# Shaping a nanobody against a DUF4268 domain

An exposed phenylalanine on a loop of the target marks this site, with the nanobody's CDR2 and neighbouring residues gathered around its ring. The target is a DUF4268 domain-containing protein from Bacillota. Every structure here is a prediction, and each substitution is judged from the modelled interface, not by experiment.

Target: MKEAHEEGNSFANVNPSKSNWISGFFGISGFKINCVANFDFAMVELYLGKVKKEENKKAFDMLIRYKDDIEKALGVSLVWSREDDMKTSKISYKLNNVSIKNETDWLQMAKFHAEWSKKFYDVIVPYLRNF

Starting nanobody: EVQLQASGGGFVQPGGSLRLSCAASGSTFSNYAMGWFRQAPGKEREFVSAINAGGGTDSYYADSVKGRFTISRDNSKNTVYLQMNSLRAEDTATYYCAPLLFAVLAEEFGYWGQGTQVTVSS

Backbone model:
Amino acid sequence: MKEAHEEGNSFANVNPSKSNWISGFFGISGFKINCVANFDFAMVELYLGKVKKEENKKAFDMLIRYKDDIEKALGVSLVWSREDDMKTSKISYKLNNVSIKNETDWLQMAKFHAEWSKKFYDVIVPYLRNF
Amino acid sequence: EVQLQASGGGFVQPGGSLRLSCAASGSTFSNYAMGWFRQAPGKEREFVSAINAGGGTDSYYADSVKGRFTISRDNSKNTVYLQMNSLRAEDTATYYCAPLLFAVLAEEFGYWGQGTQVTVSS
């Protein structure tokens, strides 16, 4: 049953193609886009994780002023998690009713991650470039 | 700084037990499913077990460890555990914990750390 174990290896080694990516944003430490795979949903997450907590909160507070514009441009509501007790802040969107445990869900999860990481980059990241 | 620290490895005889811990700091990990992975010298890293996000016990195991290993978590301590029973020589490896995620345009799968060595030998 080697095939039953390939999910862990495939999942652990998945990376987006660098040829379709803008390197300047990811040269700035602490801000990144995470693609999360859980047992009951997939999620795309803008992760505000600079070393200094106050910088993360300032970035979050700036972004949330444009919450309505951002959500309108994306066509969805997002989860805005300031996480006051932690150094990081997070803004996320999830696809419910998929599981990393179900191989038949993997393609749908990968498509969701690719689509929504690009949408987060195109719609939200521009606000951070002037921050 | 955000870190994952795996610990609890060691030397043990076949049939023995070990309990691994993976403590996270700097960020909340309760919203991520968490996994244990292992890598023996000269081999590819392989999946061992995963536990869902949140406070439940929904979990998944590789066939090679099912029935012998139990994954659990304590979100109040931001920590994940792997109870390893009935250990065999083929379980010898460095064990890593990581969230089931990857960062887009990050150069690495971000949370592997140094891992903890488990050696099963008579």
């Amino acid at each position: 049953m080697k095939e039953a174990h390939e999910e862990g290896n495939s999942f652990a080694n998945v990376n987006p193609s660098k040829s379709n990516w803008i390197s300047g944003f990811f040269g700035i430490s602490g801000f990144k886009i995470n693609c999360v795979a859980n047992f009951d949903f997939a999620m795309v997450e803008l992760y505000l994780g600079k070393v200094k907590k106050e910088e993360n909160k300032k970035a979050f507070d700036m972004l949330i002023r444009y919450k309505d514009d951002i959500e309108k441009a994306l066509g969805v509501s997002l989860v805005w998690s300031r996480e006051d007790d932690m150094k990081t802040s997070k803004i996320s969107y999830k696809l419910n009713n998929v599981s990393i445990k179900n191989e038949t869900d993997w393609l749908q999860m990968a498509k969701f991650h690719a689509e929504w990481s690009k949408k987060f980059y195109d719609v939200i990241v521009p606000y951070l470039r002037n921050f | 700084e955000v870190q994952l620290q795996a610990s609890g490895g060691g030397f043990v005889q076949p049939g023995g037990s070990l309990r691994l811990s993976c403590a996270a700091s700097g960020s909340t990990f309760s919203n991520y499913a968490m996994g244990w992975f292992r890598q023996a010298p000269g081999k590819e890293r392989e999946f061992v077990s995963a536990i869902n996000a949140g406070g439940g016990t929904d979990s998944y195991y590789a066939d090679s460890v099912k029935g012998r290993f139990t994954i659990s978590r304590d979100n109040s301590k931001n920590t994940v555990y792997l109870q390893m029973n009935s250990l065999r020589a083929e379980d010898t490896a460095t064990y890593y914990c990581a969230p089931l995620l990857f960062a887009v345009l990050a150069e690495e799968f971000g949370y592997w750390g140094q891992g903890t060595q488990v050696t099963v030998s008579s």

Numbering is sequential along each chain, not an antibody scheme. The phenylalanine is target F39. Beside it lies a target strand, K32 to A37, which the binder's CDR3 joins through backbone hydrogen bonds, while CDR1 reaches target E45, T88 and K90. Each mutant is made from, and compared with, the best design so far, the incumbent.

## 1. Y32S and L100M

Binder Y32, in CDR1, packs on target V36 and E45 and hydrogen-bonds to E45 and K90. Binder L100, in CDR3, packs on target F11 and pairs its backbone with A37.

Computed binding goes down sharply, and the mutant has no reliable pose. Serine keeps a hydroxyl but is probably too short to reach the charged pair, and methionine is more flexible than leucine. Either could be responsible.

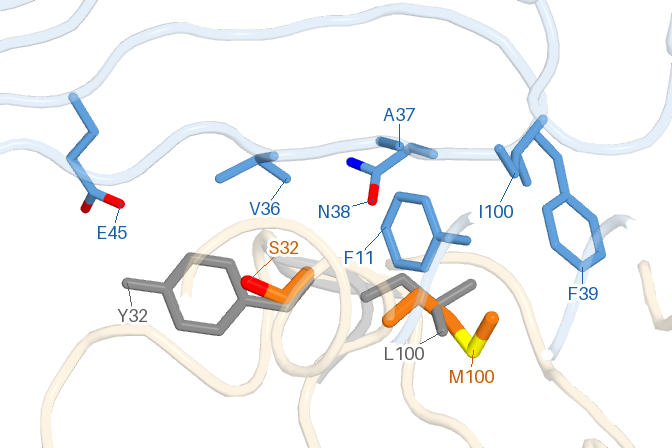
Y32S and L100M near target F11, V36, A37 and E45, with old side chains in gray, new ones in orange and target residues in blue. Throughout, dashed lines are the polar contacts of just the one model drawn; the text counts only contacts that most of the models share.

## 2. D58E and L100R

Binder D58, in CDR2, lies against target F39 and forms a salt bridge with target K101. L100 supplies the hydrophobic contact with target F11.

This is a much poorer predicted binder, with no dependable placement. Glutamate keeps the charge but shifts it outward, while arginine brings a charge beside an aromatic patch that probably suits leucine better.

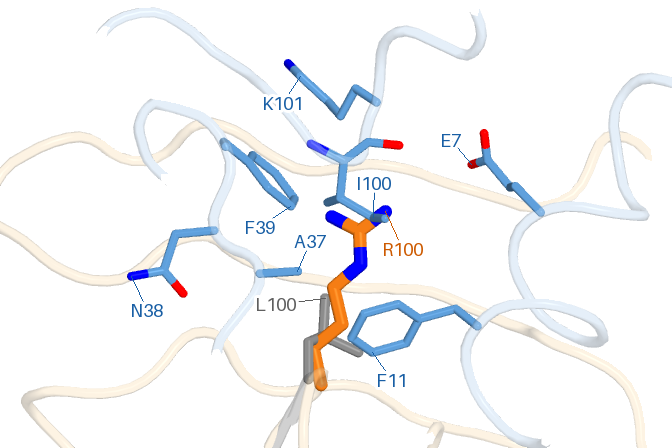
L100R with target E7, F11, A37 and F39.

## 3. L101T and F102R

Both residues sit on the target strand. Binder L101 covers target N34 and V36, and binder F102 packs on C35 while sharing a backbone hydrogen bond with it.

The mutant scores below the incumbent, and its pose is uncertain. Both substitutions make this stretch more polar, which may weaken the nonpolar cover that shields the backbone pairing from water.

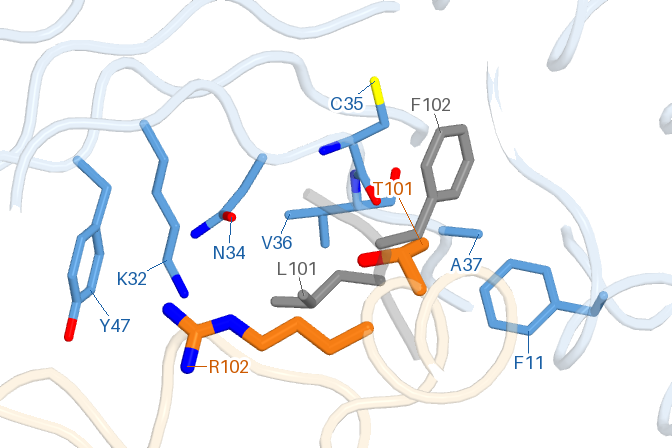
L101T and F102R along target N34, C35, V36 and A37.

## 4. N31M and F102M

In CDR1, binder N31 hydrogen-bonds through its backbone to target N38. F102 again starts against target C35.

The pair is predicted to be strongly deleterious, and no convincing complex emerges. Methionine retains the backbone groups at both positions and keeps 102 hydrophobic, so the contacts offer no clear explanation.

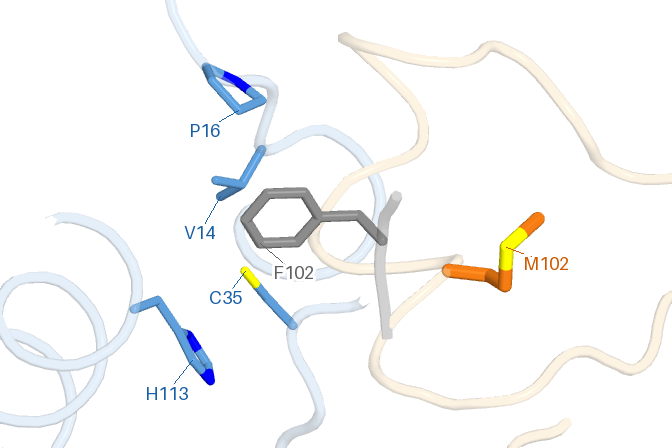
F102M among target V14, P16, C35 and H113.

## 5. Y32F and Y111D

Y32F removes just the hydroxyl that can bond to target E45 and K90. Binder Y111, at the end of CDR3, hydrogen-bonds to target K32.

The mutant is predicted to bind far worse and cannot be placed with confidence. As with serine at 32, the link to the charged pair is presumably lost. Aspartate at 111 might complement a lysine, but it is much shorter than tyrosine and may share the blame.

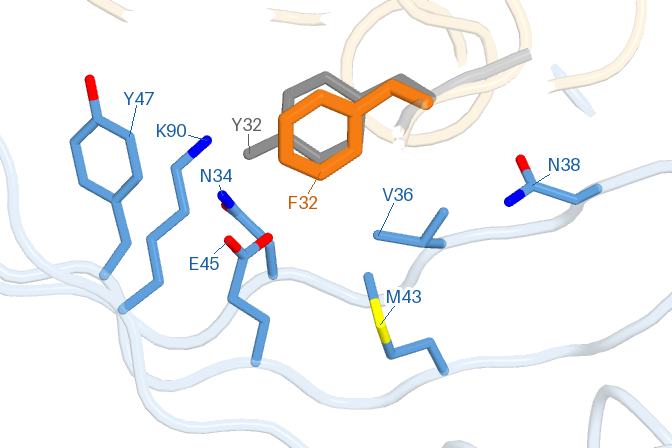
Y32F beside target V36, E45, Y47 and K90.

## 6. T28N and I51D

Binder T28, in CDR1, uses its backbone to bond to target K90. Binder I51, in CDR2, only grazes target F39.

Computed binding falls steeply, leaving no trustworthy pose. The contacts say little about why. Position 51 usually faces into a nanobody's core, so an aspartate there may disturb the support for CDR2.

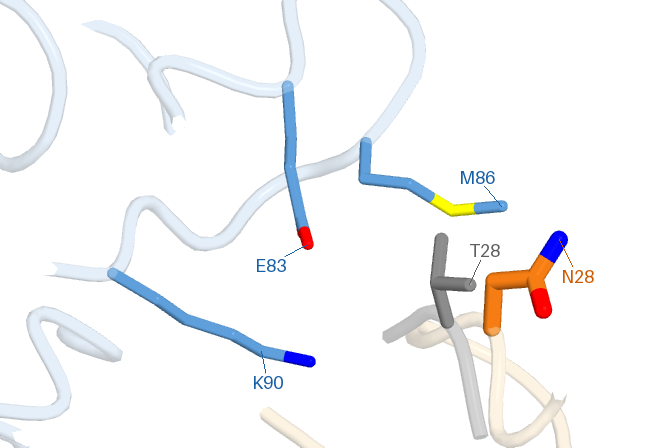
T28N near target E83, M86 and K90.

## 7. N52M and D58T

Binder N52, in CDR2, packs on target F39 and hydrogen-bonds to both its backbone and D40. D58 flanks the same ring and pairs with target K101.

This mutant scores far below the incumbent, without a settled pose. Methionine lacks asparagine's amide and threonine lacks aspartate's charge, so the polar anchors around F39 probably go together.

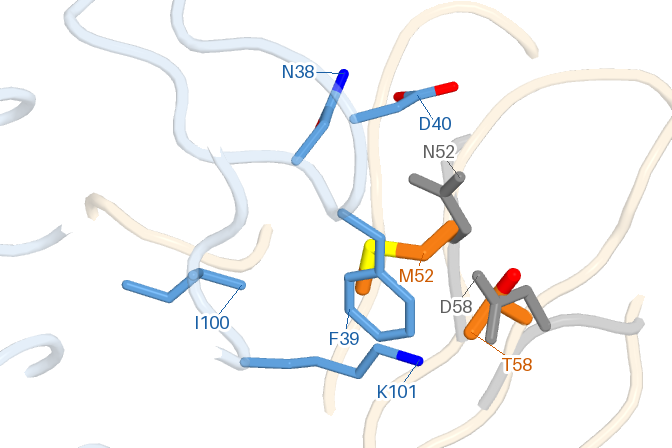
N52M and D58T around target F39, D40 and K101.

## 8. A33V and T57G

Binder A33, in CDR1, fits against target N38 and F39 and makes a backbone hydrogen bond to N38. T57, in CDR2, has no persistent contact with the target.

The result is a far poorer predicted binder whose placement is unresolved. Valine may crowd a close approach to the target loop, or glycine may loosen CDR2.

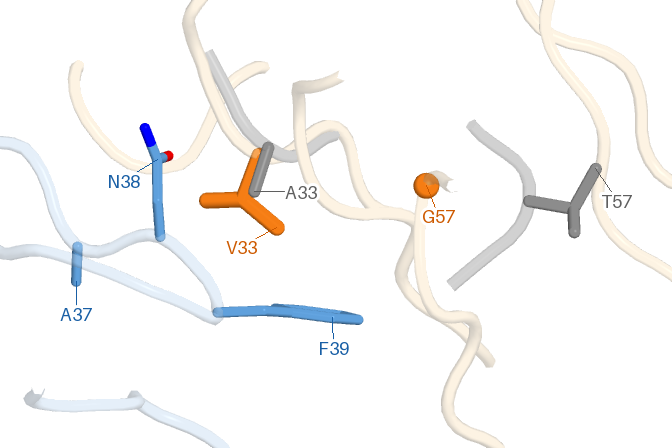
A33V and T57G with target A37, N38 and F39.

## 9. D58F and Y111R

These substitutions replace two binder residues that engage target lysines: D58, which pairs with K101 beside F39, and Y111, which bonds to K32.

Predicted binding is much worse, with no credible pose. Phenylalanine could in principle stack on F39, but it gives up the salt bridge, and arginine may repel K32.

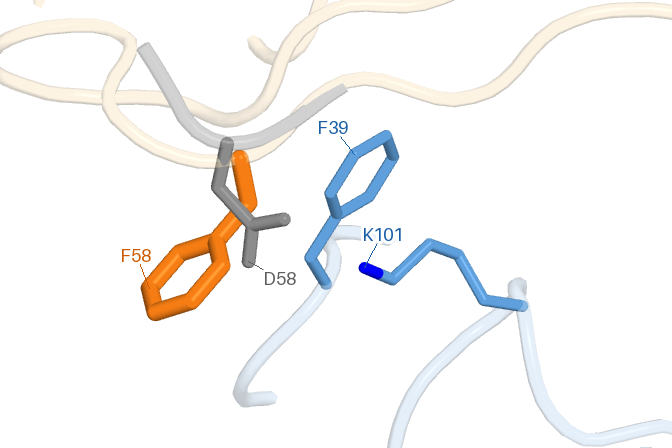
D58F next to target F39 and K101.

## 10. F102L and A106T

Binder F102 packs on target C35 and pairs with its backbone. Further along CDR3, A106 makes no regular contact.

Computed binding goes up, and this mutant becomes the incumbent. The pose shifts: L102 keeps both interactions with C35 and also packs on target F11, which binder L100 releases. T106 just brushes target H5. A compact, branched hydrophobe may seat better at 102 than a ring or the longer methionine and arginine, though the gain cannot be assigned to one substitution.

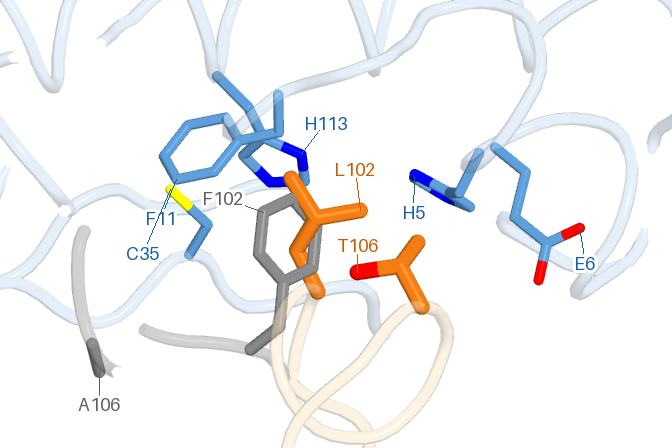
F102L and A106T with target H5, F11, C35 and H113.

## 11. N52G and L101G

In the new incumbent, binder N52 packs on target F39 and bonds to its backbone, while L101 covers target N34 and V36. Both side chains are removed.

The mutant is predicted to bind worse. In a shifted pose, G52 only skims target F39 and D40, and G101 hardly reaches A37. Binder A33, L100 and L102 lose their backbone bonds to target N38, A37 and C35, and binder D58 ends up near the like-charged target D40. Binder N31 gains contacts with target M43 and K94, evidently too little to compensate. The deleted side chains probably help hold the backbone in register.

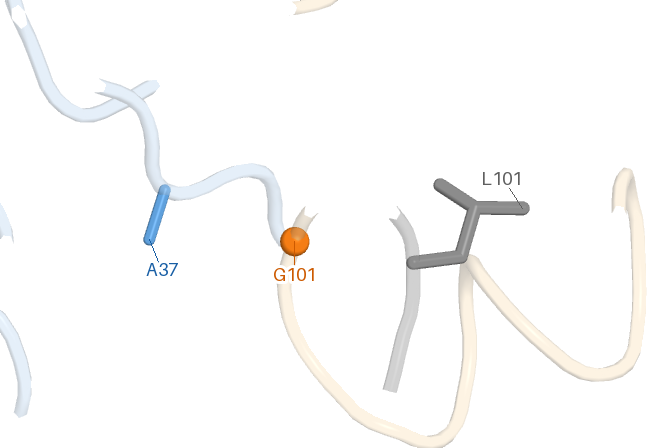
L101G near target A37.

## 12. G26Q and Y111R

Binder G26, in CDR1, makes backbone hydrogen bonds with target K87 and T88. Y111 now has only glancing contact with target K32 and N34.

The combination is predicted to be highly deleterious, and the complex is poorly defined. Glycine may permit a backbone shape that glutamine resists, and arginine again puts positive charge near K32.

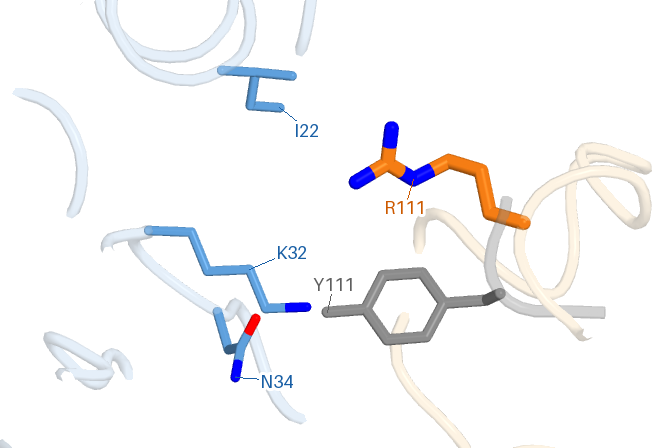
Y111R beside target I22, K32 and N34.

## 13. G26V and L101F

Valine replaces the binder glycine that pairs with target K87 and T88, and phenylalanine replaces the leucine over target N34 and V36.

The mutant scores well below the incumbent, by a wide margin, and finds no reliable pose. Valine would restrict the backbone at 26 even more than glutamine. With smaller and larger residues at 101 both appearing in losing pairs, leucine may be about the size this surface accepts.

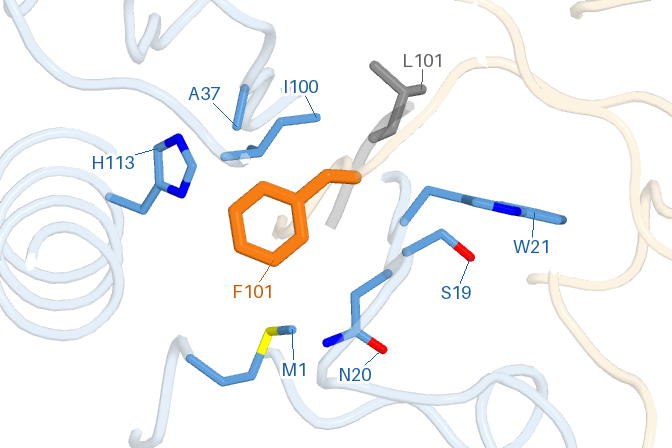
L101F with target N20, W21, A37 and H113.

## 14. A50L and T106S

Binder A50, at the base of CDR2, packs on target F39. T106 has only its faint contact with target H5.

This is a better predicted binder and takes over as the incumbent. L50 still packs on F39, now with a larger nonpolar side chain. The pose shifts, and S106 makes backbone hydrogen bonds with target I22 and G24 and packs on K32. Binder N31, A53 and L102 gain packing on target F41, N38 and A37, respectively. In exchange, binder A33 loses its N38 bond and F39 packing, and L100 its A37 bond.

Leucine may cover the ring more fully, and serine, small and polar without threonine's branch, may let CDR3 settle against the target loop. Their contributions are not separated.

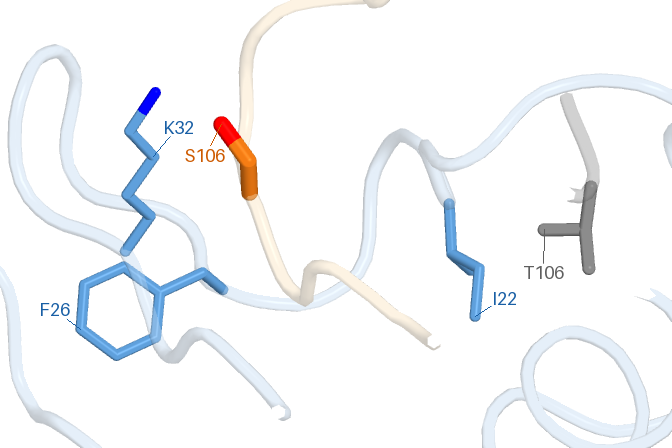
T106S with target I22, F26 and K32.

## 15. N52I and A103F

Binder N52 packs on target F39 and bonds to its backbone and to D40. A103, in CDR3, lies against target C35 and pairs with its backbone.

Computed binding drops heavily, and no pose is convincing. Isoleucine, like methionine and glycine, cannot supply the side-chain hydrogen bonds at 52, and a phenyl ring may not fit where alanine meets the strand.

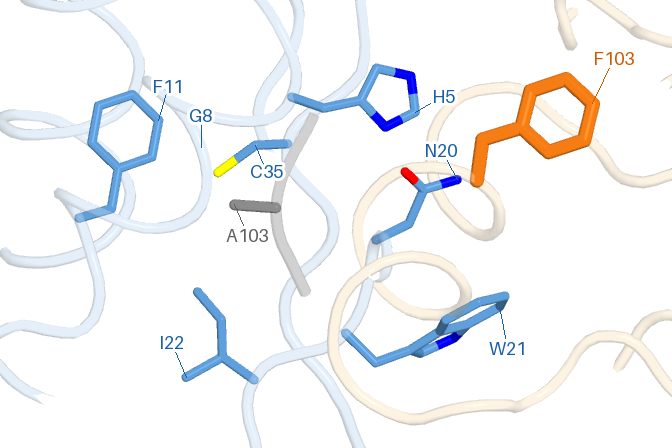
A103F among target F11, W21, I22 and C35.

## The resulting design

The best design is mutant 14, which differs from the start by A50L, F102L and A106S, the last reached through threonine. It is a far better predicted binder than the starting nanobody, and its interface is modelled with confidence.

Final nanobody: EVQLQASGGGFVQPGGSLRLSCAASGSTFSNYAMGWFRQAPGKEREFVSLINAGGGTDSYYADSVKGRFTISRDNSKNTVYLQMNSLRAEDTATYYCAPLLLAVLSEEFGYWGQGTQVTVSS

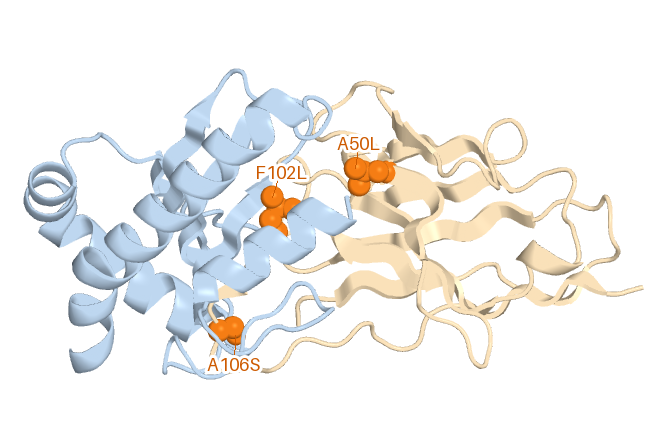
The final complex, with the target in pale blue, the binder in pale orange and side chains that differ from the start as orange spheres.

## What the target wants

The predictions favor a CDR3 that pairs backbone to backbone with the target. Binder L102 and A103 pair with target C35, L105 with I33, and V104 and S106 with the loop from N20 to G24. Leucines suit 101 and 102, and small residues suit 103 and 106. Binder V104 and L105 add hydrophobic packing on target W21 and F25, while E107 and E108 hydrogen-bond to the loop from G27 to G30.

Around target F39, the models favor nonpolar cover from L50, an amide at 52, and an aspartate at 58 to meet target K101. In CDR1 they favor glycine at 26, serine at 27 bonding to target T88 and K90, alanine at 33, and a tyrosine at 32 that reaches target E45 and K90.

Because every substitution was tried in a pair, the cautions are inferences. The predictions argue against trading these polar anchors for hydrophobes, placing arginine at 100, 102 or 111, adding bulk at 26, 33 or 103, and stripping away the side chains that support the backbone pairing.